# Designing a minibinder against a SiaC family protein

The surface this binder covers is mostly helical and rich in acidic side chains, with a few leucines among them. It belongs to a SiaC family regulatory phosphoprotein domain-containing protein from Desulfobacterales.

Target sequence: MDNLNIQQTENSLAVSFNATSGVMRVEGVSYPEDPMVFFVSLKTWLRDYMAKIRGPLTLDLKLDYLNSSSTKCLLDFIETLEDYHNNGADVKINWYYDEDDDNIEEMGEDLAEDLSVPFNLIVC

Starting binder, 64 residues: HLTEKKKFKIVLKQELKNKMQDKIREKGGGLSDETIKELDKIVPEIVKALEPFIEALLDYLEKQ

Predicted structure:
Amino acid sequence: MDNLNIQQTENSLAVSFNATSGVMRVEGVSYPEDPMVFFVSLKTWLRDYMAKIRGPLTLDLKLDYLNSSSTKCLLDFIETLEDYHNNGADVKINWYYDEDDDNIEEMGEDLAEDLSVPFNLIVC
Amino acid sequence: HLTEKKKFKIVLKQELKNKMQDKIREKGGGLSDETIKELDKIVPEIVKALEPFIEALLDYLEKQ
């Protein structure tokens, strides 16, 4: 299956999903006009990977800002990975945050409390 | 697992932080830049302190 690469814009995330390594990278800011449409591509790739490759997955998240609708989409995406891990797959999530960004740090802390998937908070 | 209640809580906390920080910038024109920065840093702590009330409200609404 193909890799997914989406170039960063002023208001939307950079995406780099690699089918060979199982590494999914998402970075930047998200306040697009329709975050559900943007996330369809990510969700489709993830479902294809889980159905066809069934391999290990790593999600690297380095988020600078998300609006509320983007946050909702991200949480749904993360829950899909949680389900994959709980069904026996090797999954981990790396949440990168700037030392001075208390909002992003706290969101990561909130997620870590509620997830069974290995979730690493990494200051950068 | 991120239940619908937990997802809503995370989104609500984010909205509260953003709204409070926006209001501080909008209304704080008479304050120094340093004071506004200190107020912005306090906002996440205030929202964290509100979390038990948010949880109690969500638990009450879910039982209805």

All structures and binding outcomes here come from computation, not experiment.

## K to T at position 17

In the binder's first helix, K17 packs against target N103 and forms a salt bridge with E106. Carrying T, the binder is predicted to bind about as well as the starting design, which stays. T17 only grazes N103, so that bridge seems dispensable.

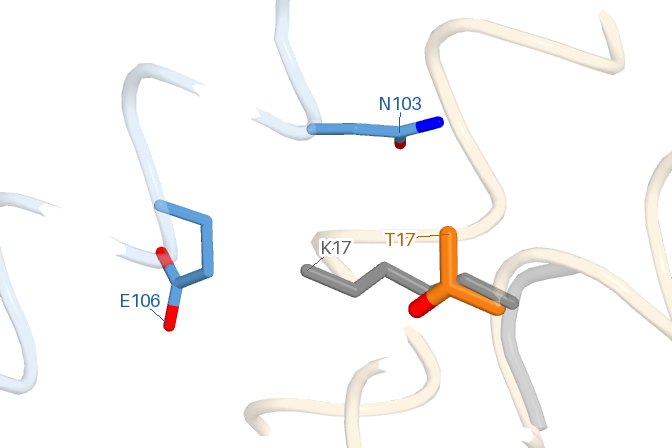
Position 17, K (gray) to T (orange), with target N103 and E106 (blue). These views use one predicted model apiece and draw its polar contacts as dashes; the discussion ignores those that don't recur across predictions.

## V to Y at position 11, K to E at position 13

Binder V11 rests on target S68, T71 and K72, while K13 bridges to E106 and D110. The computed effect on binding is strongly unfavorable, and no reliable pose emerges. Tyrosine may crowd the site, or glutamate may repel the two acids.

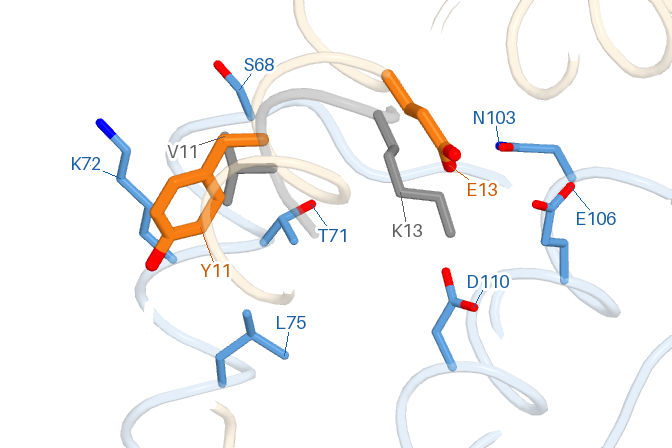
Y11 and E13, with target residues including S68, K72, E106 and D110.

## K to N at position 6

K6, early in the first helix, packs and pairs with target D114. Modelled in the complex, the variant seems to bind no differently and is not kept. N6 retains the packing without the charge, which apparently suffices here.

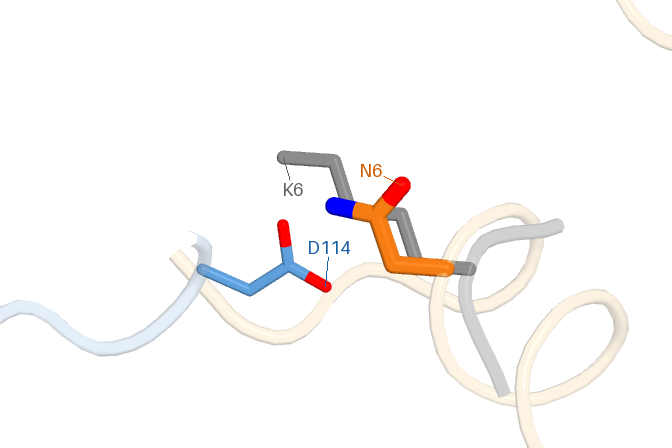
K to N at position 6, with target D114.

## V to T at position 11, Q to S at position 21

Binder V11 touches target S68, T71 and K72, and Q21 hydrogen bonds to N103. With both changes, predicted binding is stronger, making this the best design so far.

T11 touches only S68, and S21 has no steady contact. Elsewhere, binder I10 gains packing on target L111, K6 bridges to E113, and K17 bonds to N103. The smaller or more polar side chains may let the helix settle better, but neither change can be credited alone.

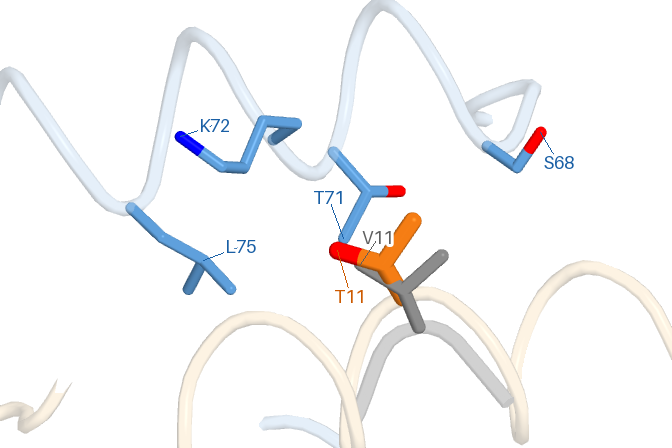
V to T at position 11, with target S68, T71, K72 and L75.

## H to E at position 1

The binder's terminal H1 hydrogen bonds to target E79, D83 and N86. The computed effect is essentially nil, and H stays. E1 loses those bonds and sits near the like charge of E82, but keeps a backbone bond to D114. This side chain seems to matter little.

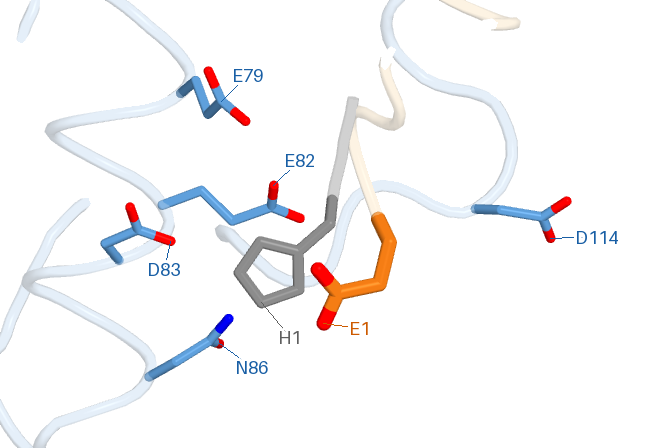
H to E at position 1, with target E79, E82, D83, N86 and D114.

## T to D at position 11

Binder T11 packs against target S68. Modelled with D, the candidate appears to bind far more weakly than the best design so far. D11 bonds to S68 and packs on K72, which does not explain the drop. Aspartate's poor fit in helices may contribute.

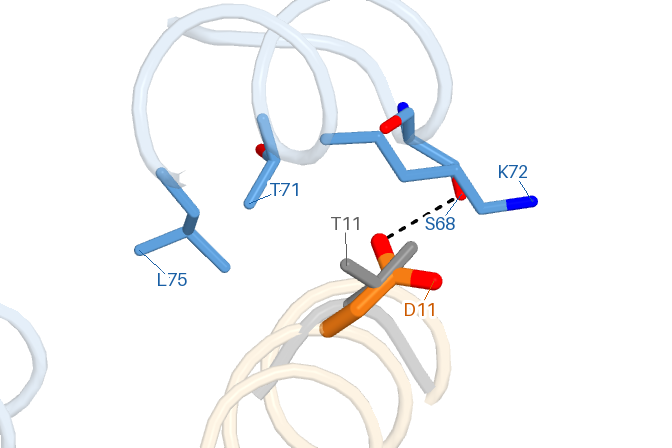
T to D at position 11, with target S68, T71, K72 and L75.

## L to A at position 2, E to D at position 15

L2, in the binder's opening loop, lies against target L75, L111 and L115, while E15 bonds to and packs on S68. Carrying both changes, the binder is expected to be much weaker.

A2 loses steady contact, D15 keeps only the hydrogen bond, and the pose shifts. Losing a hydrophobic anchor is a plausible cause, though D15 may share the blame.

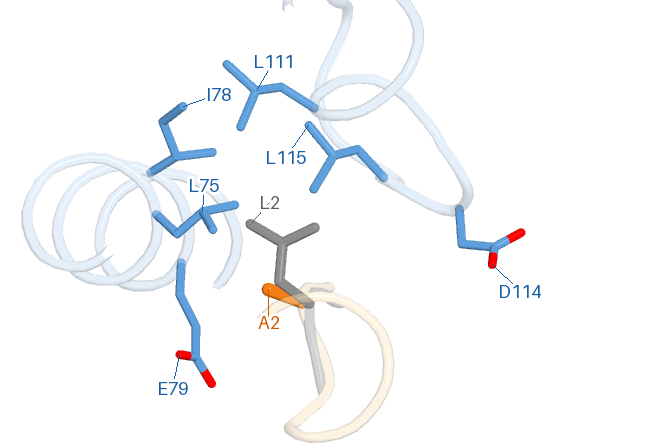
L to A at position 2, with target residues including L75, L111 and L115.

## K to E at position 6, K to Y at position 7

Binder K6 bridges to target E113 and D114, while K7 bridges to D76 and packs on L75. The predicted effect is strongly unfavorable. Y7 still touches both partners, but the salt bridges are gone and E6 faces D114. Replacing two positive charges with a negative and a neutral one probably suits this acidic surface poorly.

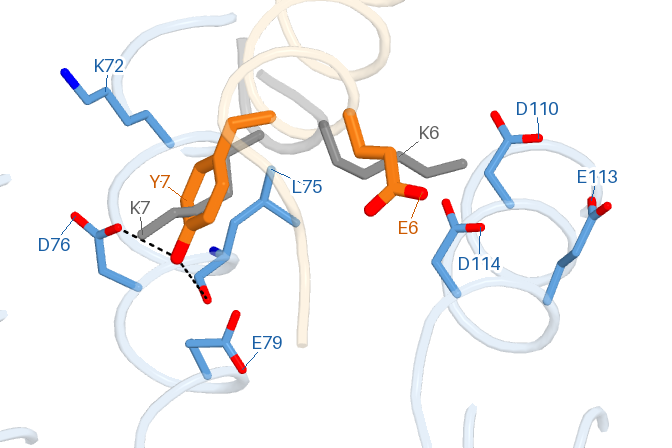
E6 and Y7, with target residues including L75, D76, E113 and D114.

## K to Y at position 6, K to L at position 7

The same binder lysines pair with target E113, D114 and D76. This variant is modelled as a far weaker binder, with no dependable pose. Neither replacement adds an acid, so lost attraction or poor fit may be enough. Since N6 is tolerated in the starting design, K7 may matter more.

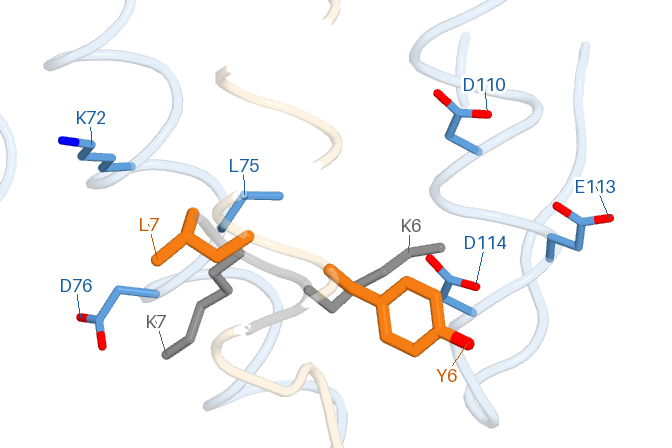
Y6 and L7, with target residues including L75, D76, E113 and D114.

## P to V at position 44

P44, in the binder's second helix, packs against target D102 and N103. Carrying V, the binder is predicted to be stronger and becomes the best design so far.

V44 keeps both contacts and adds E106. Binder K41 gains a bond to the backbone of target D100, and K48 packs on E106. Removing proline restores a backbone NH, which may let this helix lie more closely along the target.

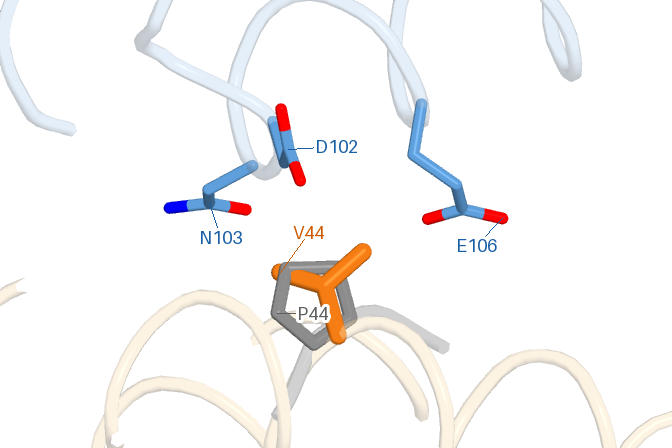
P to V at position 44, with target D102, N103 and E106.

## T to Y at position 11, N to W at position 18

Binder T11 touches target S68, while N18 packs on Y65 and bonds to the backbone of L66. The computed effect is strongly unfavorable. Both rings keep the packing, but the L66 bond disappears, as does binder L2's contact with L75. The added bulk may push the helix out of place.

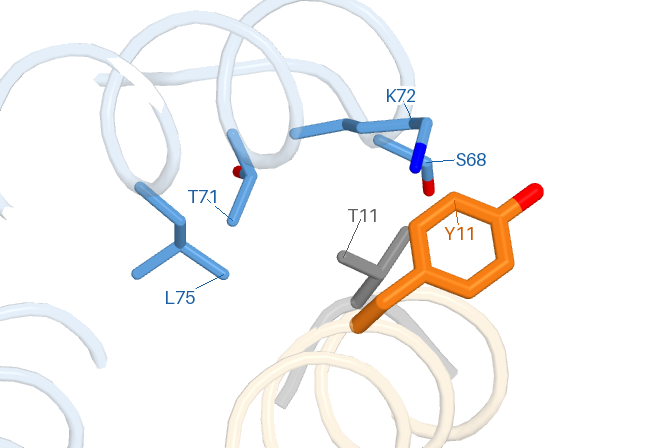
T to Y at position 11, with target S68, T71, K72 and L75.

## N to Y at position 18

Here only binder N18 changes, beside target Y65 and L66. The modelled variant seems a weaker binder than the best design so far. Like tryptophan, tyrosine packs on Y65 but misses the backbone bond, suggesting that the small amide fits this loop better.

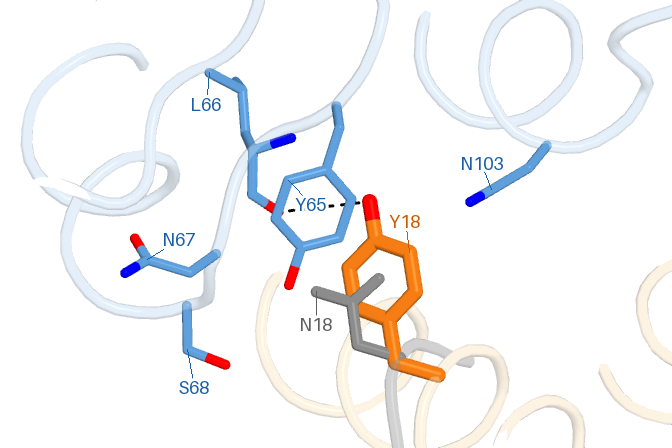
N to Y at position 18, with target residues including Y65 and L66.

## L to V at position 2, E to V at position 51

Binder L2 now contacts target L75, I78, L111 and L115, while E51, in the second helix, sits near the acids E106, D110 and E113. With both changes, predicted binding is much weaker.

V2 reaches only L75 of that hydrophobic group, and V51 has no steady contact. Removing a like charge should help if anything, so the shortened anchor is the likelier cause.

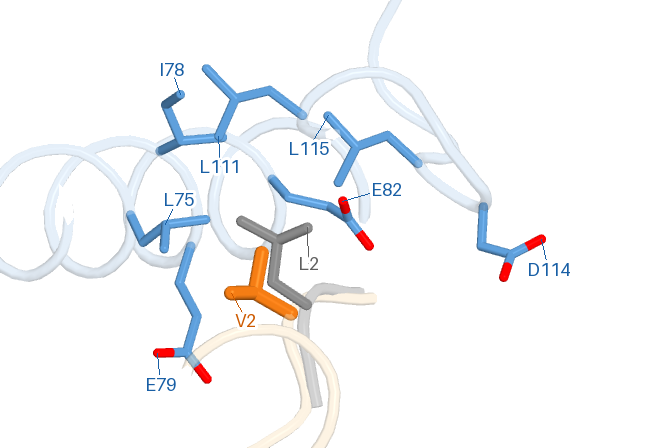
L to V at position 2, with target L75, I78, L111, L115 and their neighbors.

## T to E at position 11

Binder T11 rests on target S68. The computed effect is about neutral, so T stays. E11 packs on S68 and K72. Charge alone therefore seems not to explain aspartate's result, and glutamate's longer reach or greater helix preference may matter.

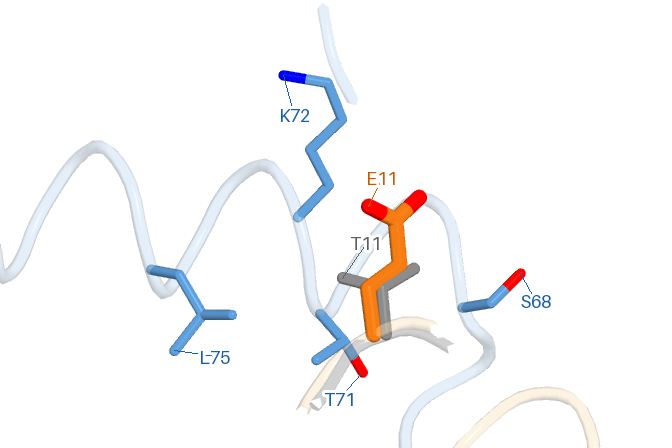
T to E at position 11, with target S68, T71, K72 and L75.

## K to R at position 6, K to I at position 13

Binder K6 bridges to target E113 and D114 and bonds to D110's backbone, while K13 bridges to E106 and D110. In the model, this variant appears to bind far more weakly.

R6 keeps only D114, I13 has no steady partner, and binder I10 loses packing on D110 and L111. Losing K13's bridges may be the main cost, though neither change is isolated.

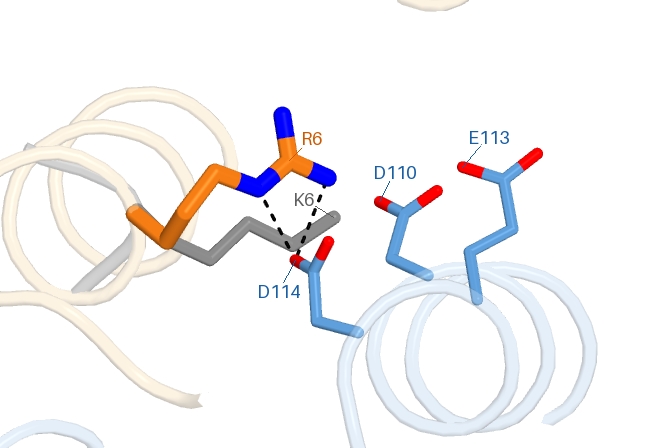
K to R at position 6, with target D110, E113 and D114.

## K to N at position 13, K to Y at position 41

Binder K13 pairs with target E106 and D110, while K41 pairs with D102 and bonds to D100's backbone. Carrying both changes, the binder is predicted to be weaker. N13 scarcely reaches D110, and Y41 merely packs on D102. The lost salt bridges are a likely reason.

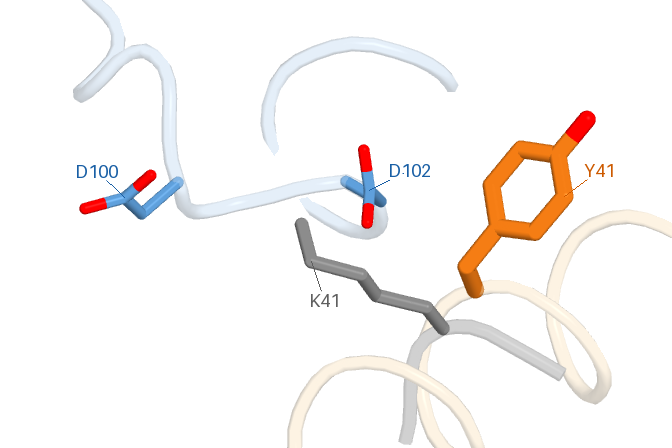
K to Y at position 41, with target D100 and D102.

## What this target wants

The best design overall carries V to T at position 11, Q to S at position 21 and P to V at position 44. It is predicted to bind far better than the start, with a confidently modelled interface.

Final sequence: HLTEKKKFKITLKQELKNKMSDKIREKGGGLSDETIKELDKIVVEIVKALEPFIEALLDYLEKQ

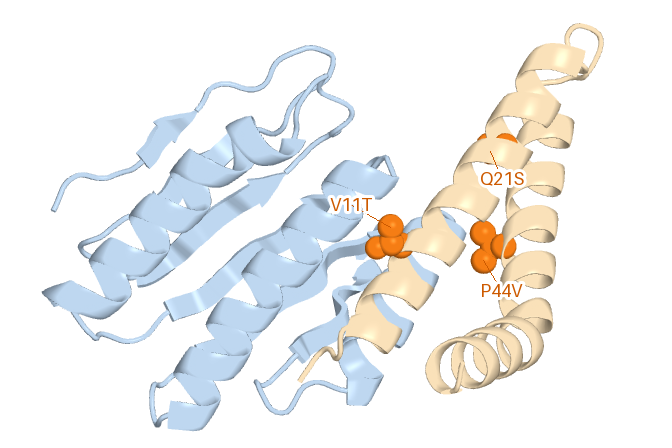
The final complex, with the target pale blue, the binder pale orange and the changed side chains as orange spheres.

The predictions favor a full-length leucine at binder position 2 and isoleucine at 10, covering the target's hydrophobic patch around L75 and L111. They favor lysines at 6, 7, 13 and 41 facing its acids, although the losses at these positions and at 2 all come from paired changes. Binder H1 and K17, and K6 when changed alone, look more forgiving.

Elsewhere on the binder, the models prefer valine to proline at 44, an asparagine at 18 that reaches the target's loop backbone, and threonine or glutamate at 11, alongside serine at 21. They argue against aspartate at 11, aromatic rings at 18 and probably 11, shortening L2, and removing several positive charges at once.